# Antibody Fv variants against a bacterial DUF4440 domain-containing protein

Target sequence: MNTSDLELAIAKEEKLLEAMQTNNIELLDRLLHDELLFHTPDGQTVTKAMDLNNYRSGHVNWRTLTPSDRMIHQIGDNIIVAVTVEIQGNYFGQEINGKFRYLRVWKQFHDDWKVIAGSVVVISST

Starting Fv, heavy and light variable domains: VH: EVQLVQSGAEVKKPGASVKVSCKASGYTFTIHTIHWVRQAPGQGLEWIGGINPYNGTAYYRRKFQGRVTMTADTSTSTVYMELSSLRSEDTAVYYCARVTNVVYGSGNGLAYWGQGTLVTVSS VL: DVQVTQSPSSLSASVGDRVTITCRSSQSSKNIFGIDVLSWYLHKPGKAPQLLIYDASSRASGVPDRFSGSGSGTDFTLTISSLQPEDFATYYCLQLYNAVWTFGQGTKVEIK

The site on the DUF4440 domain-containing protein centres on target residues Asn90 to Phe100, two strand segments joined by a short loop. The heavy chain surrounds target Glu95 and reaches Asn61, Arg63 and Asn97. The light chain meets target Gln94, the backbones of Asp42 and Phe92, and a hydrophobic patch formed by Pro41, Ile96, Phe100 and Val122.

Binder residues are labelled heavy or light, and numbering runs sequentially along each chain. All structures and binding outcomes described here come from computational prediction, and none is measured.

1. Heavy Val102Ile with heavy Gly105Ser leaves the modelled interface about level with the start. In CDR-H3, Val102 rests against target Glu95 and makes a backbone hydrogen bond to target Asn97, whereas both new residues only graze Asn97. A new hydrogen bond from heavy Ser106 to target Gln94 may offset the lost contacts. The start remains the parent sequence, on which the next candidate is built.

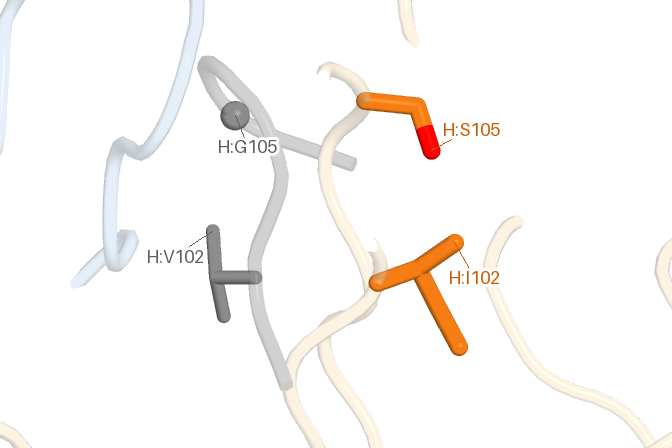
Heavy Val102Ile and Gly105Ser, with the old binder overlaid on the new pose; old side chains are gray, new ones orange and target residues blue, though none is near enough to appear here. The close-ups each come from a single predicted structure, whose polar contacts are dashed; the text counts only contacts that most of the models share.

2. Heavy Val103Leu with light Asn31Tyr gives a large predicted loss. In the parent sequence, heavy Val103 only brushes target Asn97, while light Asn31 in CDR-L1 hydrogen-bonds to target Gln94. A bulky ring may fit poorly in place of that small amide, but the candidate cannot be placed reliably, and either replacement could be responsible.

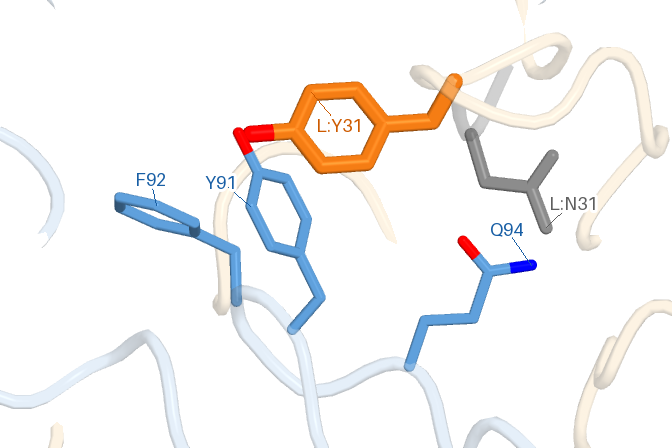
Light Asn31Tyr with target Tyr91, Phe92 and Gln94.

3. Heavy Val102Lys underperforms in silico. No dependable pose shows what becomes of the valine's contacts with target Glu95 and Asn97. Although lysine could in principle pair with the glutamate, the position appears to prefer a compact, branched side chain, consistent with the tolerance of isoleucine in candidate 1.

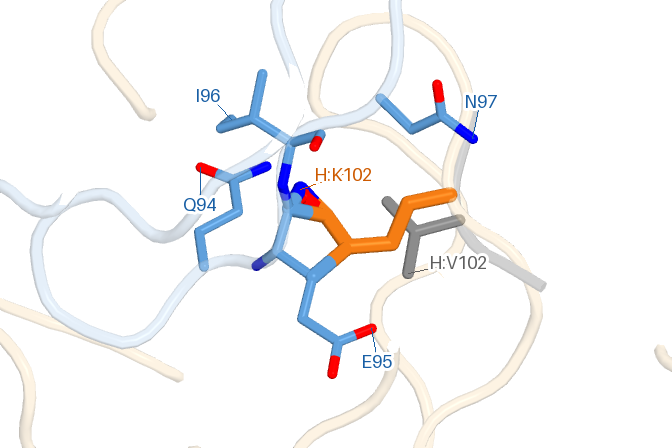
Heavy Val102Lys with target Gln94, Glu95, Ile96 and Asn97.

4. With light Asn31Gln and light Phe33Tyr, the modelled interface deteriorates sharply. Glutamine lengthens the amide that bonds to target Gln94, and tyrosine adds a hydroxyl to a ring lying against target Pro41, Ile96, Phe100 and Val122. A displaced hydrogen bond or a buried polar group could be costly, but the pose is too uncertain to tell.

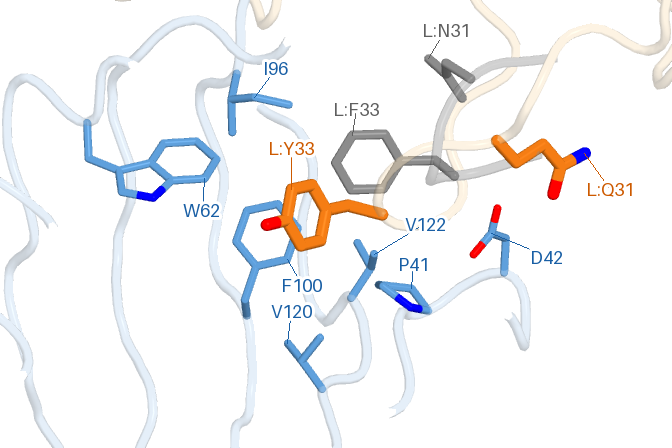
Light Asn31Gln and Phe33Tyr with target residues including Pro41, Asp42, Ile96, Phe100 and Val122.

5. Heavy Tyr104Asn yields a predicted gain. The tyrosine lies against target Gly98 and Val122. Asparagine keeps the Val122 contact and the main-chain pairing with target Asn97, and adds hydrogen bonds to the backbones of target Lys99 and Ile123. A short amide seems well suited to these exposed peptide groups, enough to outweigh losses elsewhere, including the bond from heavy Asn108 to the target Glu95 backbone. This candidate becomes the parent sequence.

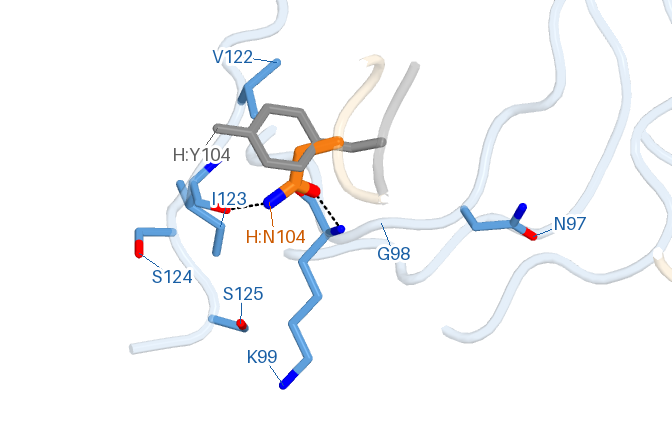
Heavy Tyr104Asn with target Asn97 to Lys99 and Val122 to Ser125.

6. Heavy Tyr54Trp with heavy Asn104Arg makes little predicted difference. Either ring at heavy 54, in CDR-H2, lies against target Arg63. The new arginine gives up the asparagine's hydrogen bonds and only skims target Ser125, while the light chain gains packing against target His59, Gly93 and Gln94. Opposing effects may cancel, and neither replacement is retained from this candidate.

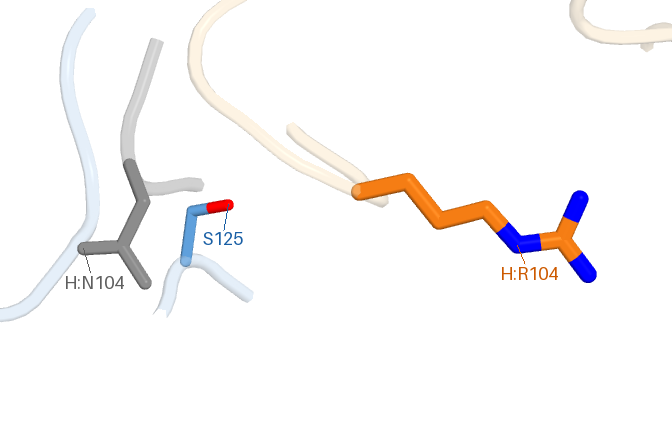
Heavy Asn104Arg with target Ser125, the old binder overlaid on the new pose.

7. Heavy Val99Tyr with heavy Gly105Asp makes the modelled interaction much weaker. Heavy Val99 sits against target Glu95, and heavy Gly105 lies at the edge of target Gln94. Tyrosine may crowd the glutamate and aspartate may repel it, though no reliable pose is available to support either reading.

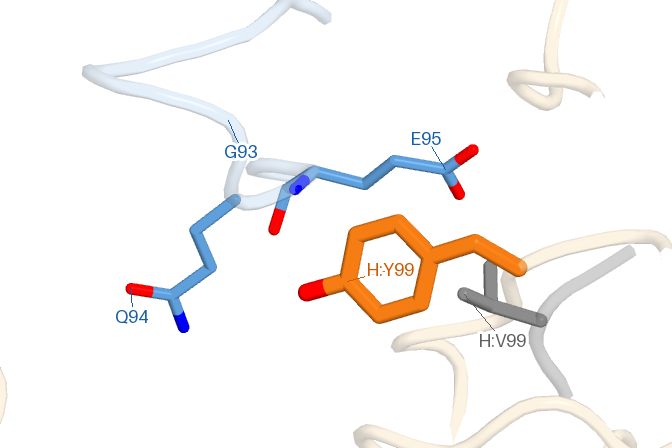
Heavy Val99Tyr with target Gly93, Gln94 and Glu95, the candidate overlaid on the parent's pose.

8. Heavy Tyr54Trp with heavy Val103Ala outperforms the parent sequence in silico. Heavy 54 still rests on target Arg63 and heavy 103 still grazes target Asn97, so the contacts do not explain the result. The broader indole may offer arginine a better stacking surface, but its effect is not isolated. Both replacements are carried forward.

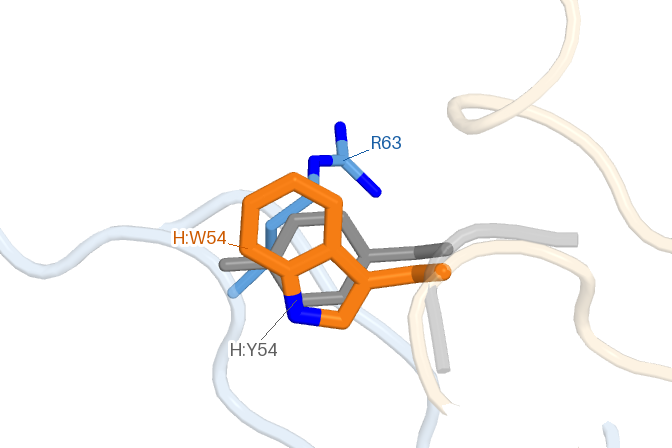
Heavy Tyr54Trp with target Arg63.

9. Light Asn31Lys produces a predicted loss. The hydrogen bond to target Gln94 disappears, and lysine makes only a glancing contact with target Asp42, without a salt bridge. Neighbouring light Ile32 also loses its main-chain bond to Asp42. Together with candidates 2 and 4, this suggests that asparagine's short reach helps seat CDR-L1.

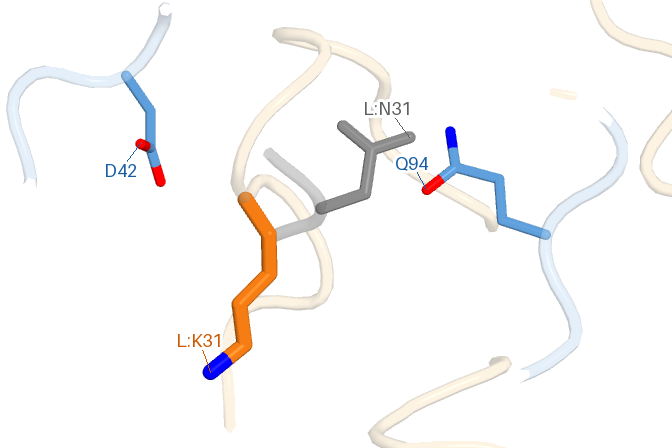
Light Asn31Lys with target Asp42 and Gln94.

10. Heavy Val99Glu with light Val37Leu underperforms by a wide margin in silico. Light Val37 has no consistent target contact, whereas heavy Val99 touches target Glu95, so a second carboxylate there would plausibly be repelled. The candidate has no trustworthy pose, and a contribution from the leucine cannot be excluded.

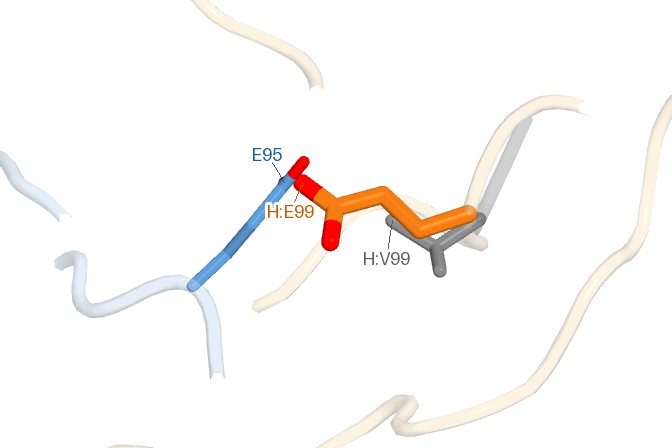
Heavy Val99Glu with target Glu95, the candidate overlaid on the parent's pose.

11. Light Phe33Gly causes a large predicted loss. The phenyl ring covers target Ile96, Phe100 and Val122, while glycine leaves only marginal contact with target Pro41 and Asp42. New heavy-chain hydrogen bonds to target Asn61 and Glu95 do not compensate, which points to burial of the hydrophobic patch as a major contribution. Glycine may also loosen the loop.

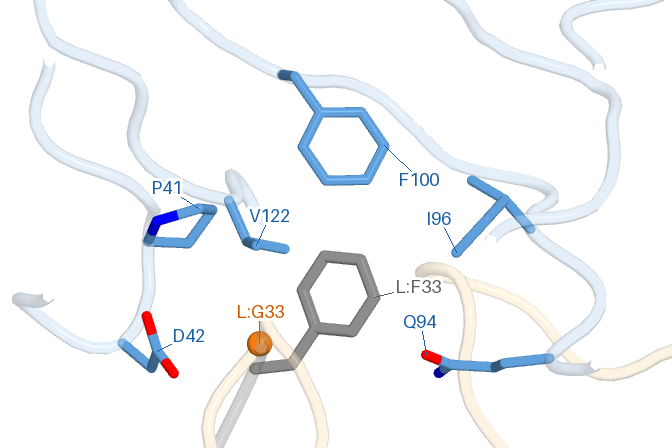
Light Phe33Gly with target Pro41, Asp42, Gln94, Ile96, Phe100 and Val122.

12. With heavy His32Asn and heavy Thr100Asn, the modelled interaction gets weaker. The histidine, in CDR-H1, both packs against and hydrogen-bonds to target Glu95, which the shorter asparagine hardly reaches. Heavy Asn104 also loses its main-chain pairing with target Asn97. Heavy 100 has no persistent target contact in either form, although it could influence the shape of CDR-H3.

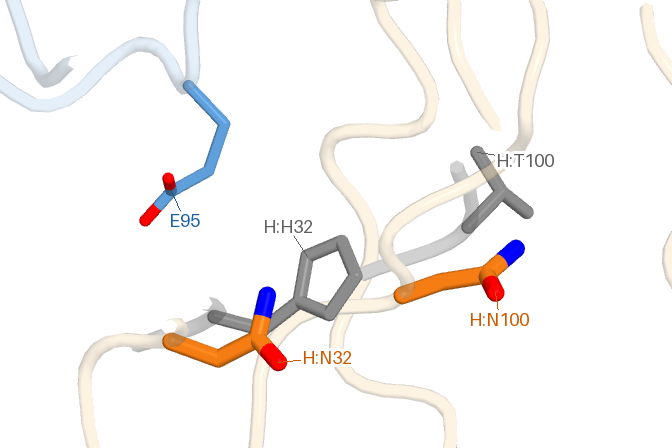
Heavy His32Asn and Thr100Asn with target Glu95.

13. Heavy His32Lys with heavy Trp54Asn makes the modelled interface deteriorate markedly. Lysine forms a salt bridge with target Glu95 but also brings positive charge close to target Arg63. Asparagine bonds to target Asn61 and still touches Arg63, though without an aromatic face. Heavy Ile31, Val102 and Asn104 each lose packing. Repulsion and reduced burial may together outweigh the added polar contacts.

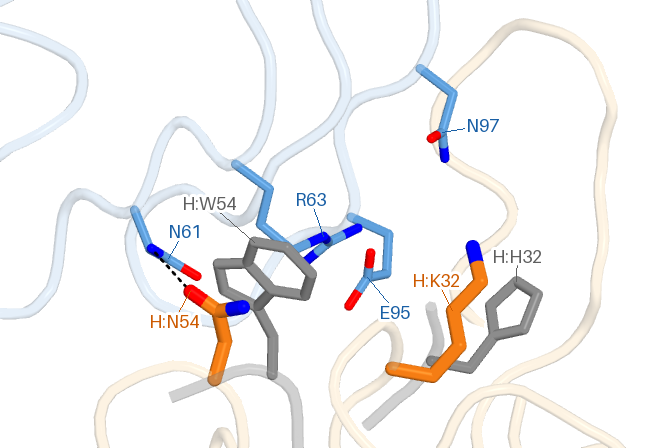
Heavy His32Lys and Trp54Asn with target Asn61, Arg63, Glu95 and Asn97.

14. With heavy Ala103Val and heavy Gly105Val, the modelled interface improves. Heavy 103 returns to its starting residue and stays peripheral, near target Asn97 and Thr126. Where glycine only brushed target Gln94, heavy Val105 bonds to it through the backbone and packs against target Ile96 and Phe100. Added hydrophobic coverage is the likelier explanation, although the two replacements are not tested separately. Both enter the parent sequence.

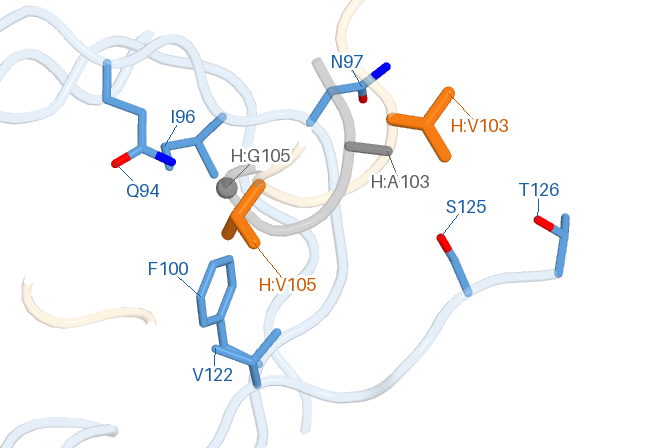
Heavy Ala103Val and Gly105Val with target residues including Gln94, Ile96, Asn97, Phe100 and Thr126.

15. Light Val37Tyr results in a predicted loss. The valine scarcely meets target Gln94, whereas tyrosine packs against it and adds a hydrogen bond; heavy Trp54 meanwhile loses contact with target Asn61. These changes do not clearly account for the outcome, though the ring may crowd a glutamine already engaged by both chains. The parent sequence stands.

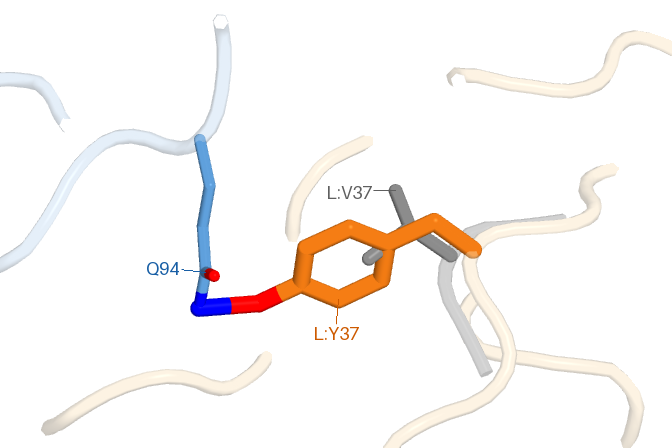
Light Val37Tyr with target Gln94.

Candidate 14 is the best of the series. It differs from the start by heavy Tyr54Trp, Tyr104Asn and Gly105Val, far outperforms it in silico, and has a confidently predicted interface.

Final sequence: VH: EVQLVQSGAEVKKPGASVKVSCKASGYTFTIHTIHWVRQAPGQGLEWIGGINPWNGTAYYRRKFQGRVTMTADTSTSTVYMELSSLRSEDTAVYYCARVTNVVNVSGNGLAYWGQGTLVTVSS VL: DVQVTQSPSSLSASVGDRVTITCRSSQSSKNIFGIDVLSWYLHKPGKAPQLLIYDASSRASGVPDRFSGSGSGTDFTLTISSLQPEDFATYYCLQLYNAVWTFGQGTKVEIK

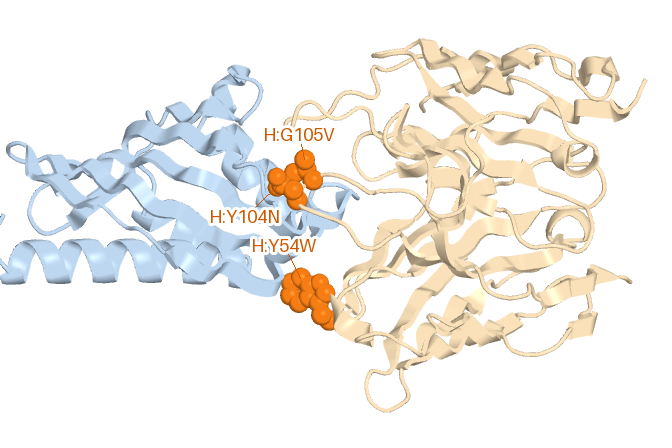
The whole final complex, with the target pale blue, the binder pale orange and side chains that differ from the start as orange spheres.

Against this target, the predictions favor nonpolar cover over Ile96 and Phe100, supplied by phenylalanine at light 33 and probably helped by valine at heavy 105. Around target Glu95, they favor hydrogen bonds from heavy His32 and Thr33, flanked by compact hydrophobic residues at heavy 99 and 102. Asparagine suits heavy 104, facing the target backbone at Ile123, and light 31, facing target Gln94. An aromatic ring at heavy 54, tryptophan in the best candidate, appears to suit target Arg63.

The predictions disfavor removing the light 33 ring, lengthening light 31, and placing tyrosine at light 37. They also argue against bulky or charged replacements around target Glu95, even of complementary charge, although much of that evidence comes from paired replacements. An extra hydrogen bond or salt bridge does not by itself bring a predicted gain, particularly where existing packing is lost.